An antibody Fv against an S24/S26 family peptidase domain

The surface this antibody covers is a set of strands bearing aromatic and aliphatic side chains, bordered by loops rich in charged residues. It belongs to a Peptidase S24/S26A/S26B/S26C domain-containing protein from the Bacteroidota/Chlorobiota group.

Target sequence: MITKLGASDETTIRFFMSAAPCGRAPHMTEDEGTDLNFTAYWVPNPRDSYSVIATGDSMEDARIFAGDMLVIDAGRETIDGNIIVAWLNGELTVKRLQHDAEGRVMLVAENRKYAPMTITEHDDFRVLGIVTSVHRKL

Starting Fv: VH: EVQLVQSGAEVKKPGSSVKVSCKASGGTFRDYVISWVRQAPGQGLEWMGGIILIFDTTNYAQKFQGRVTITADESTSTAYMELSSLRSEDTAVYYCARSDFFRPLLPSWGQGTLVTVSS VL: NFMLTQPHSVSESPGKTVTISCTRSSGSIILNPVYWYQQRPGSAPTTVIYRASELPSGVPDRFSGSIDSSSNSASLTISGLKTEDEADYYCQSEDSSNHRYVFGGGTKLTVL

The two are predicted to dock like this:
């Protein structure tokens, strides 16, 4: 299922940056925590962003597992190395995008069980967006 | 087999608004993206914006942001485009077109609506 | 945020073959569907190619579409030209799944 992500609410949570324990200690305040709008942080471009639930095992070497919620951004240009969600020949799929030397698009699984696929004009294909984050409830 | 029928031609004065309708028949209206495209005399096709019905979201071309409002009524399977603060350069044929959010299906086009803006 | 560039006009004799190009300025053209529209004077556009190479029912098979990844372009080819093919031709794509359309500037085909 694909879901459009809407305008964020005003709800915030306290965000603490990881403190590096080394170096100088020029600032001794309570670790400089800030109030973070969690939705705005993970979905900085809500106008073009969607969520989808991952299925199958083709992306496990990228630490994407079935049931994970993927945030995708449809407004960004897709480049080599992006993980994308795409419509392909009747199904939604999650793959890593690569270009060959001739500029052809290949879809590459992050799982050695699956062979790469080259996309041609004969495929029923549309990129829906790039995956910008993966979320898993425990 | 989706058919799109638009409202009739309109003559408007500068500064007024126009609201063009686009009634869809055949297929499932909720599943569609309805786009609005205009063509000024002797010019090419220009995308104005659209509505993604399954999400009730609209996108507008930057040029029209603030002047165009696109809506839909699912009970009548009708989309609407309203353009405000009309100017003479808004004289054009306005088309609606139907596509799908997921699948790159064959698009359907309405017959066009001539809007003439003159003093 | 891209452009589609077409030649302003092309002409060819009846029975011959013409190719109209459509070059995408940024992003790989294959990533989103490409459409070709024919528009005769006074008429709404009609689709002659969808998904870069597919023909709608009723479109003669002398129309064909293709993609060239190395030039980042689509092509509409019309073989066996007929005088009825004289029209304006537009390519169209989108910038992603947000369904923002981009049209080429159009090509006037003259059949001499």
């Amino acid at each position: 299922m694909i879901t459009k992500l809407g305008a964020s609410d005003e709800t915030t949570i306290r965000f603490f940056m990881s403190a590096a324990p080394c170096g100088r200690a020029p600032h001794m305040t309570e670790d400089e925590g800030t109030d973070l709008n969690f939705t705005a942080y993970w979905v900085p471009n809500p106008r073009d962003s969607y969520s989808v639930i991952a299925t199958g095992d083709s992306m496990e070497d990228a630490r994407i597992f079935a049931g994970d919620m993927l945030v995708i951004d449809a407004g960004r240009e897709t480049i080599d190395g992006n993980i994308i969600v795409a419509w392909l020949n009747g199904e939604l799929t999650v793959k890593r995008l690569q270009h060959d030397a001739e500029g052809r698009v290949m879809l590459v699984a992050e799982n050695r069980k699956y062979a790469p696929m080259t996309i041609t004009e004969h495929d029923d294909f549309r990129v829906l967006g790039i995956v910008t984050s993966v979320h898993r409830k425990l | 087999e989706v058919q799109l029928v638009q409202s009739g031609a309109e003559v408007k004065k500068p500064g007024s608004s126009v609201k063009v309708s686009c009634k869809a028949s055949g297929g499932t209206f909720r599943d569609y993206v309805i786009s609005w495209v205009r063509q000024a005399p002797g010019q090419g096709l220009e995308w104005m914006g659209g509505i993604i019905l399954i999400f009730d979201t609209t996108n507008y071309a930057q040029k029209f942001q603030g002047r165009v409002t696109i809506t839909a009524d699912e009970s009548t399977s009708t989309a609407y485009m309203e353009l405000s603060s009309l100017r003479s350069e808004d004289t054009a044929v306005y088309y609606c077109a139907r596509s799908d959010f997921f699948r790159p299906l064959l698009p359907s086009w309405g017959q066009g609506t001539l809007v003439t803006v003159s003093s | 945020n891209f452009m589609l560039t077409q030649p302003h006009s092309v002409s060819e004799s009846p029975g011959k073959t013409v190719t109209i190009s459509c070059t995408r300025s940024s992003g790989s053209i294959i990533l989103n569907p490409v459409y070709w529209y024919q528009q005769r004077p006074g008429s709404a556009p009609t689709t002659v190619i969808y998904r870069a190479s597919e023909l709608p029912s009723g479109v003669p098979d002398r129309f064909s579409g293709s993609i060239d990844s190395s030039s980042n372009s689509a092509s509409l080819t019309i073989s066996g030209l007929k005088t009825e093919d004289e029209a304006d031709y537009y390519c169209q794509s989108e910038d992603s799944s947000n369904h923002r359309y981009v049209f080429g500037g159009g090509t006037k085909l003259t059949v001499l």

Every structure and binding outcome here is computed, not measured. Binder residues carry HC or LC, for heavy or light chain, and unlabelled residues are the target's. Numbering runs sequentially along each chain, without an antibody scheme. Each trial makes swaps in the incumbent, the best design so far, and is compared with it.

Problem 1. What happens with HC T57D/LC I30H?

Solution. Predicted affinity is much lower, and the swaps are dropped. In the incumbent, HC T57 rests against K4, while LC I30, in CDR-L1, lies on V105, I119 and T120. The variant cannot be placed reliably, so its contacts are unknown. Polar histidine may suit that largely hydrophobic patch poorly, but either swap could be responsible.

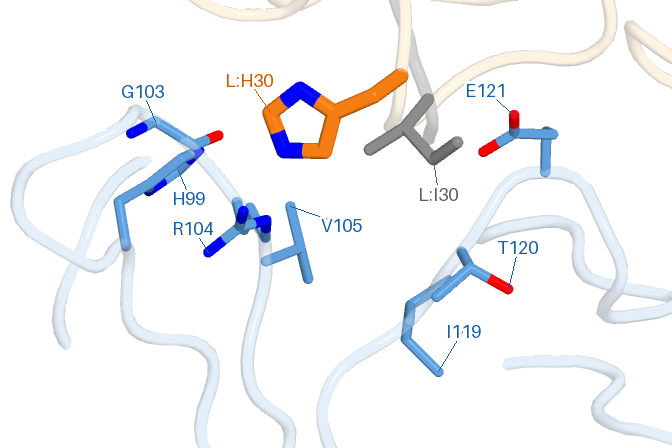
LC I30H overlaid on the earlier pose near V105, I119 and T120, with the old side chain gray, the new one orange and target residues blue. In every panel, a dashed line is a polar contact in that particular model; the discussion ignores those that don't recur across predictions.

Problem 2. How does HC P104I/LC S26K/LC S28F/LC S97Y fare?

Solution. The calculation strongly disfavors it. Beforehand, HC P104 meets D124, LC S26 grazes E77, LC S28 hydrogen-bonds to target H99, and LC S97 bonds to the L128 backbone. No dependable complex emerges afterward. Larger side chains may crowd these close approaches.

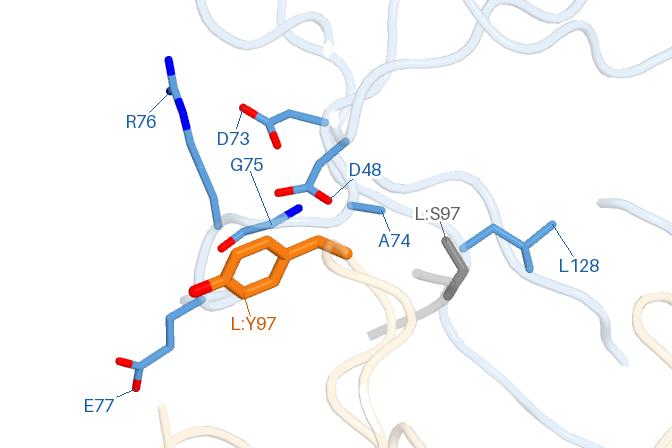
LC S97Y overlaid on the earlier pose near A74, G75 and L128.

Problem 3. What follows from HC F55P/F101V/F102I/R103E?

Solution. Predicted affinity is far lower. The incumbent's phenylalanines, from CDR-H2 and CDR-H3, together cover I2, Y50, W87, L92 and L128, and HC R103 lies against W87. The variant's binding position is uncertain, though removing so much aromatic surface plausibly leaves this hydrophobic area poorly covered.

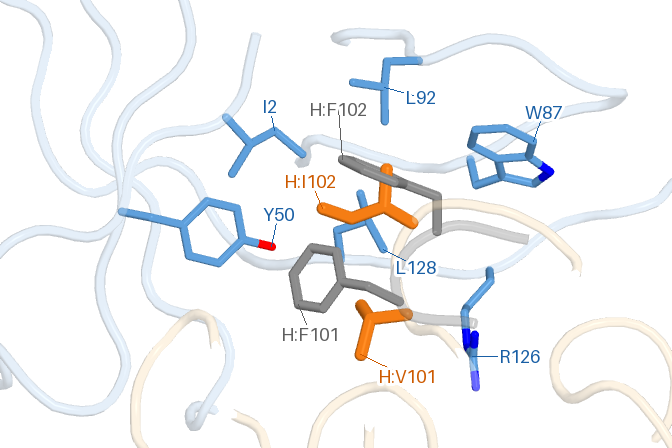
HC F101V/F102I with I2, Y50, W87, L92, R126 and L128.

Problem 4. Where does HC F102L/LC I30M/LC S96F lead?

Solution. Predicted affinity is higher, and this becomes the incumbent. HC L102 touches less than phenylalanine does but keeps W87 and its backbone hydrogen bond to R126. LC M30 covers the same patch as isoleucine. LC F96, in CDR-L3, trades a hydrogen bond to A74 for packing against V127 and G129. Added nonpolar contact may help, although no swap can be credited alone.

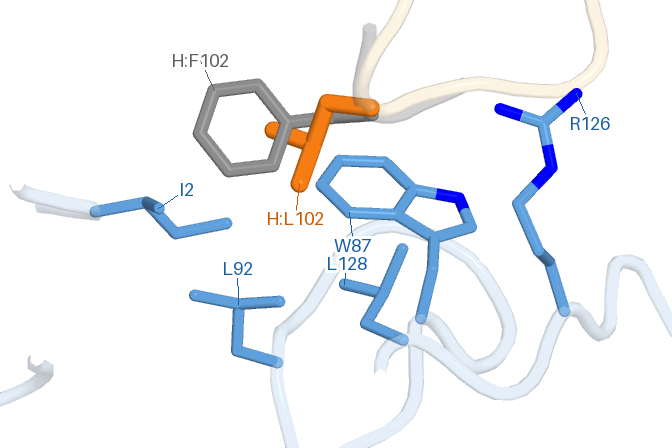
HC F102L among I2, W87, L92, R126 and L128.

Problem 5. What about HC L102F/LC L31W/LC P33V/LC F96M?

Solution. This set is heavily disfavored and yields no trustworthy arrangement. In the incumbent, LC L31 fits against T78, L97 and V127 and pairs its backbone with that of V127, while LC P33 rests on R126. Tryptophan may be too bulky there, but the loss of proline or of the LC F96 ring could also matter. HC L102F merely restores the starting residue.

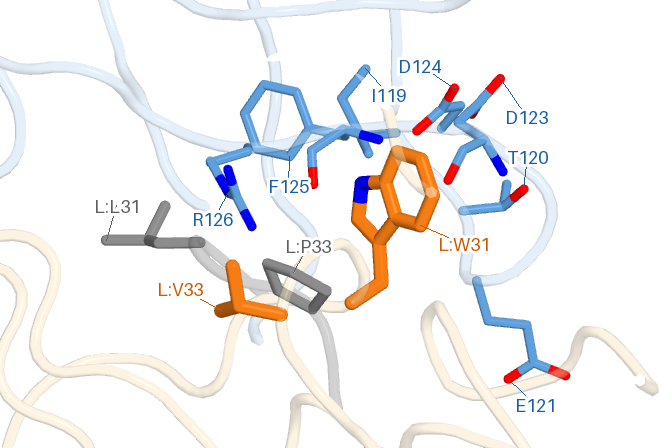
LC L31W/P33V overlaid on the earlier pose near I119, D124, F125 and R126.

Problem 6. How does LC A52S/S53Y/S97G/H99R compare?

Solution. The calculation favors it, and all four swaps carry forward. In CDR-L2, LC Y53 lies against E121 where serine offers a hydrogen bond, and LC S52 makes no lasting contact. LC G97 and its neighbor LC N98 now bond backbone to backbone with A74, perhaps because glycine lets the loop adjust. LC R99 packs against R126 despite their shared positive charge.

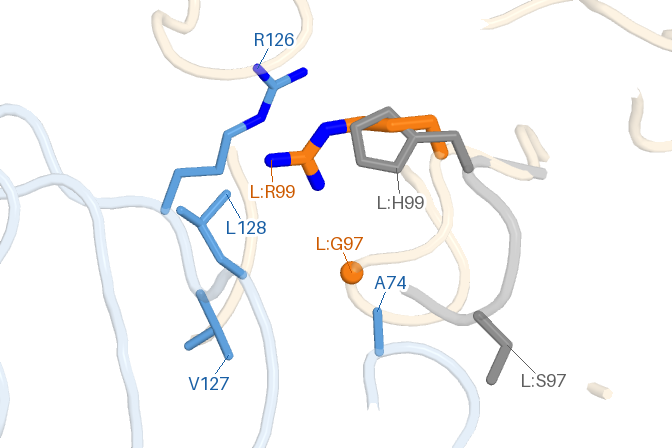
LC S97G/H99R near A74, R126 and L128, with the old binder overlaid on the new pose.

Problem 7. What do you expect from HC F55L/HC R103Y/LC S28H/LC G97V?

Solution. Predicted affinity is much lower. The swaps alter residues that engage the I2 and Y50 patch, W87, target H99 and A74, respectively. Valine may resist a backbone shape that glycine allows, but without a reliable model of the variant the cause stays open.

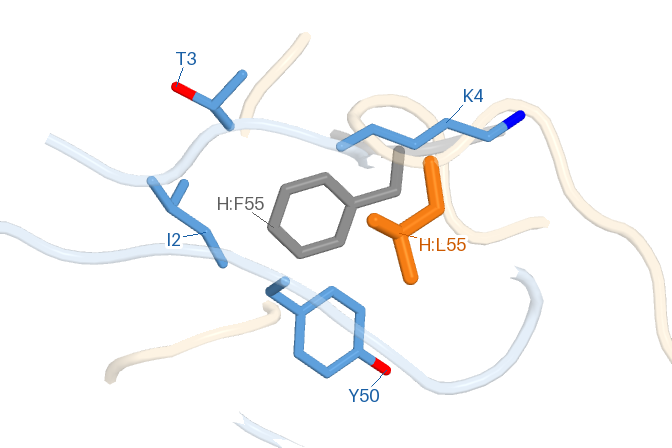
HC F55L beside I2, T3, K4 and Y50.

Problem 8. What does LC Y53K/F96R do?

Solution. It is strongly disfavored by the calculation. LC K53 still reaches E121 and adds H122. LC F96, which in this incumbent lies along G75, R76 and E77, gives way to an arginine that only brushes A74 and G75. The LC S28 hydrogen bond to target H99 also goes. Lost packing and extra positive charge near R76 are plausible costs.

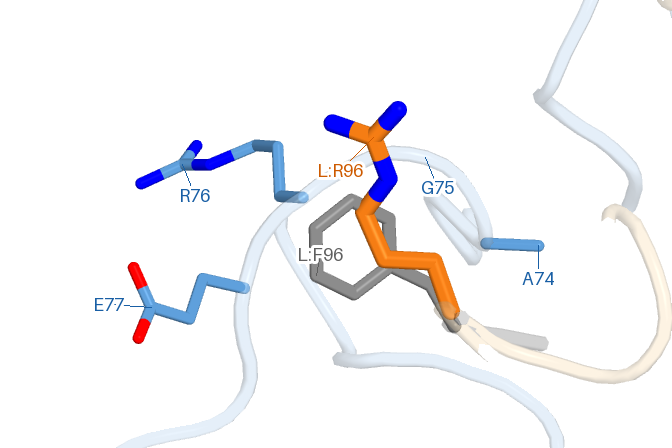
LC F96R beside A74, G75, R76 and E77.

Problem 9. And LC L31I/F96N?

Solution. Predicted affinity is about the same, so the incumbent stays. LC I31 reproduces leucine's contacts, including the V127 backbone bond. LC N96 lies against A74, V127, L128 and G129 and hydrogen-bonds to T78, while LC G97 switches its backbone partner from A74 to L128. The loop appears to have another, comparable way to sit.

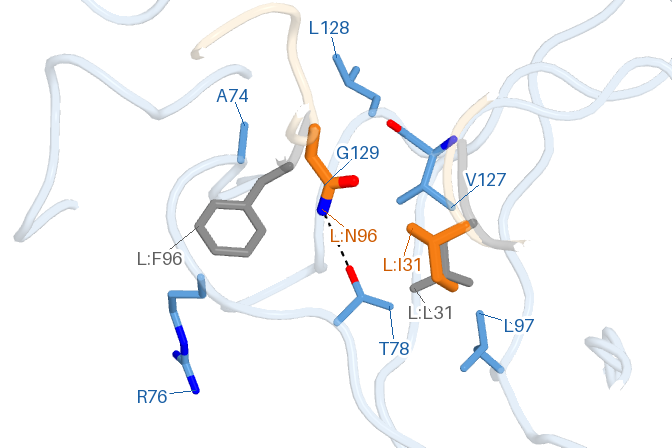
LC L31I/F96N with A74, T78, L97, V127 and L128.

Problem 10. What is the effect of LC R51P/R99E?

Solution. The pair is disfavored. LC R51 forms a salt bridge with D124, which proline scarcely reaches. LC E99 might be expected to attract R126, yet it finds no stable partner, and the CDR-L3 backbone bonds to A74 disappear. Either loss could explain the result: an opposite charge nearby does not guarantee a salt bridge.

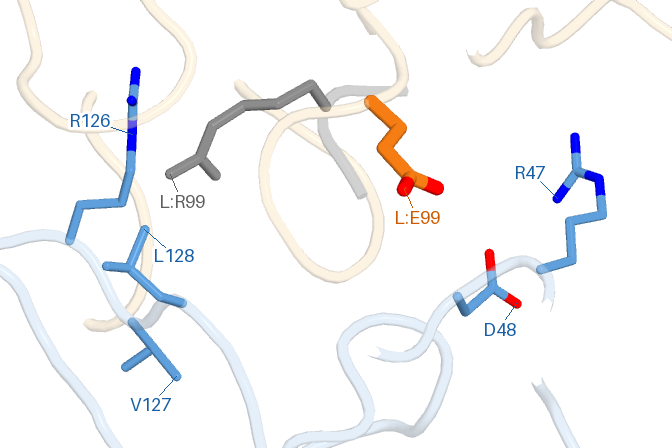
LC R99E with R47, D48 and R126.

Problem 11. How does HC F55V/LC Y53K turn out?

Solution. Predicted affinity is lower. HC V55 keeps K4 and Y50 and gains a backbone hydrogen bond to K4, but loses I2 and T3, suggesting that valine is too short to span the patch. LC K53 again meets E121 and H122. That lysine is also present in trial 8, so it may share the blame.

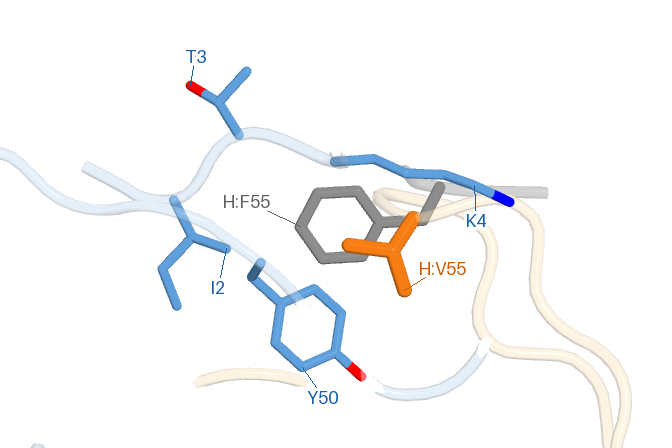
HC F55V beside I2, T3, K4 and Y50.

Problem 12. What comes of LC D95E/Y101W?

Solution. The calculation favors this pair, making it the incumbent. Neither CDR-L3 position holds a steady contact with the target, before or after. Elsewhere, HC P104 gains R126, LC L31 loses T78, and LC N32 loses a hydrogen bond to V127. These contacts do not explain the gain, though an indirect effect on loop shape is possible.

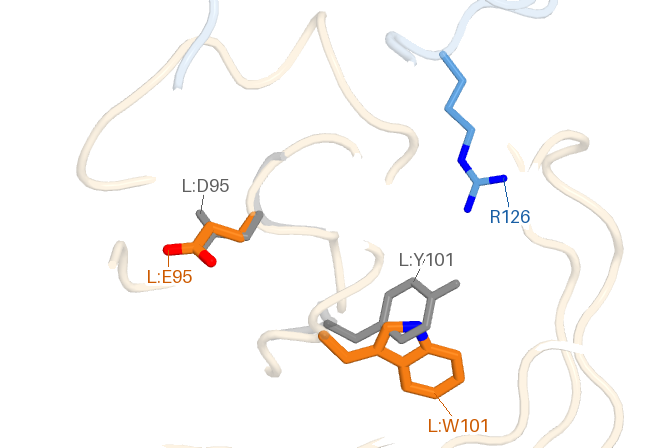
LC D95E/Y101W with R126.

Problem 13. Where does HC F101L/LC F96N/LC G97M land?

Solution. Predicted affinity is essentially unchanged, and the swaps are not kept. HC F101 covers I2, Y50 and L128 and bonds through its backbone to R126, whereas leucine only skims R126. However, LC M97 now covers that same patch, and LC N96 supplies a backbone bond to R126. The light chain seems to make up for what the heavy chain gives away.

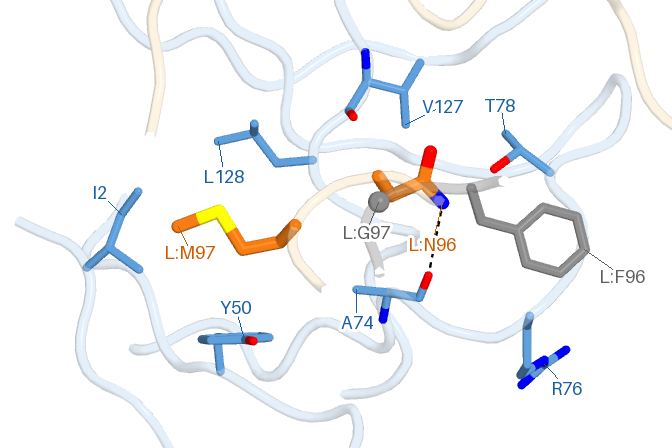
LC F96N/G97M with I2, Y50, A74, V127 and L128.

Problem 14. What results from HC F101W/LC Y53N?

Solution. Lower predicted affinity. HC W101 retains phenylalanine's partners, and LC N53 stays on E121 while adding hydrogen bonds to its backbone and to H122. HC P104 loses touch with R126. The contacts give no clear cause, but they show that extra hydrogen bonds need not improve a design.

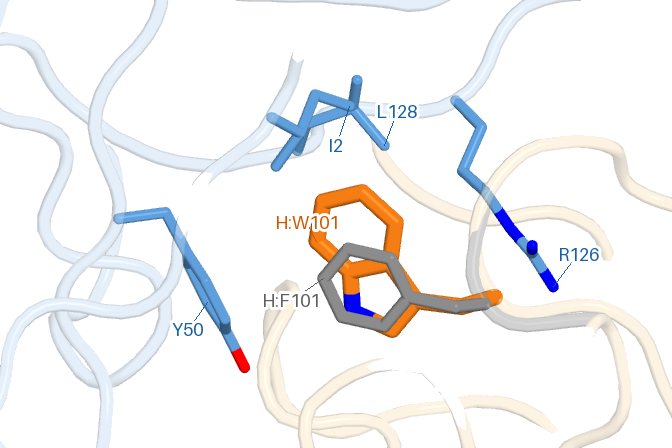
HC F101W among I2, Y50, R126 and L128.

Problem 15. How is HC L102W/P104M judged?

Solution. It is disfavored by the calculation. HC W102 adds L128 but loses the backbone bond to R126, HC M104 exchanges W87 for F125, and neighboring HC F101 comes off I2. The added bulk may push CDR-H3 out of its fit.

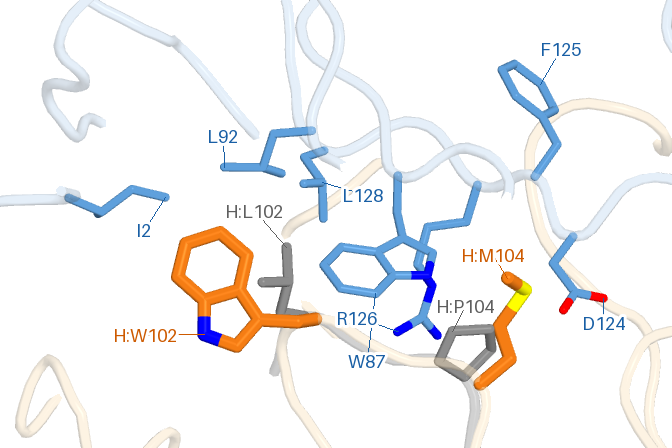
HC L102W/P104M with I2, W87, F125, R126 and L128.

The best design overall is the incumbent from trial 12, with a confidently modelled interface and much higher predicted affinity than the start. It carries HC F102L and LC I30M/A52S/S53Y/D95E/S96F/S97G/H99R/Y101W.

Final Fv: VH: EVQLVQSGAEVKKPGSSVKVSCKASGGTFRDYVISWVRQAPGQGLEWMGGIILIFDTTNYAQKFQGRVTITADESTSTAYMELSSLRSEDTAVYYCARSDFLRPLLPSWGQGTLVTVSS VL: NFMLTQPHSVSESPGKTVTISCTRSSGSIMLNPVYWYQQRPGSAPTTVIYRSYELPSGVPDRFSGSIDSSSNSASLTISGLKTEDEADYYCQSEEFGNRRWVFGGGTKLTVL

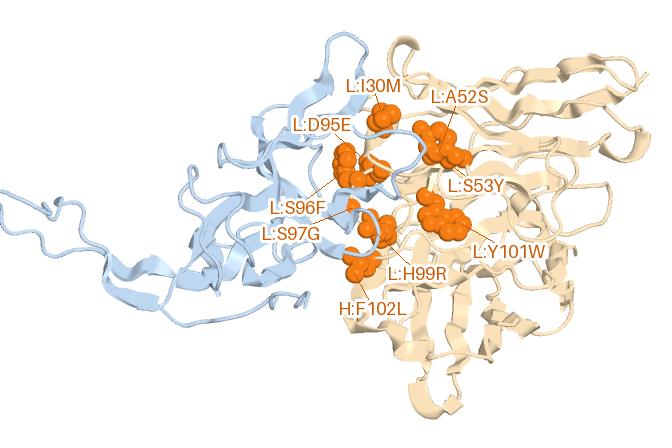
The whole final complex, with the target pale blue, the binder pale orange and side chains that differ from the start as orange spheres.

What, then, does this target want? Since swaps always come in groups, preferences at single positions are inferences. The predictions favor hydrophobic cover over I2, Y50, W87, L92 and L128, supplied by phenylalanines at HC 55 and HC 101 and leucine at HC 102, although methionine at LC 97 can apparently take over part of it. The favored designs hold R126 with CDR-H3 backbone hydrogen bonds and a salt bridge from LC E94, and pair D124 with LC R51.

Along the rest of the light chain, the predictions favor medium nonpolar side chains at LC 30 and LC 31, serine at LC 28 against target H99, and tyrosine at LC 53 against E121. They also favor a CDR-L3 that lies close to A74, with phenylalanine at LC 96 and glycine at LC 97, while asparagine at LC 96 appears in comparable designs. They disfavor combinations that shrink HC F55, put tryptophan at LC 31, HC 101 or HC 102, remove the D124 salt bridge, or replace the rings at LC 53 and LC 96 with positive charges.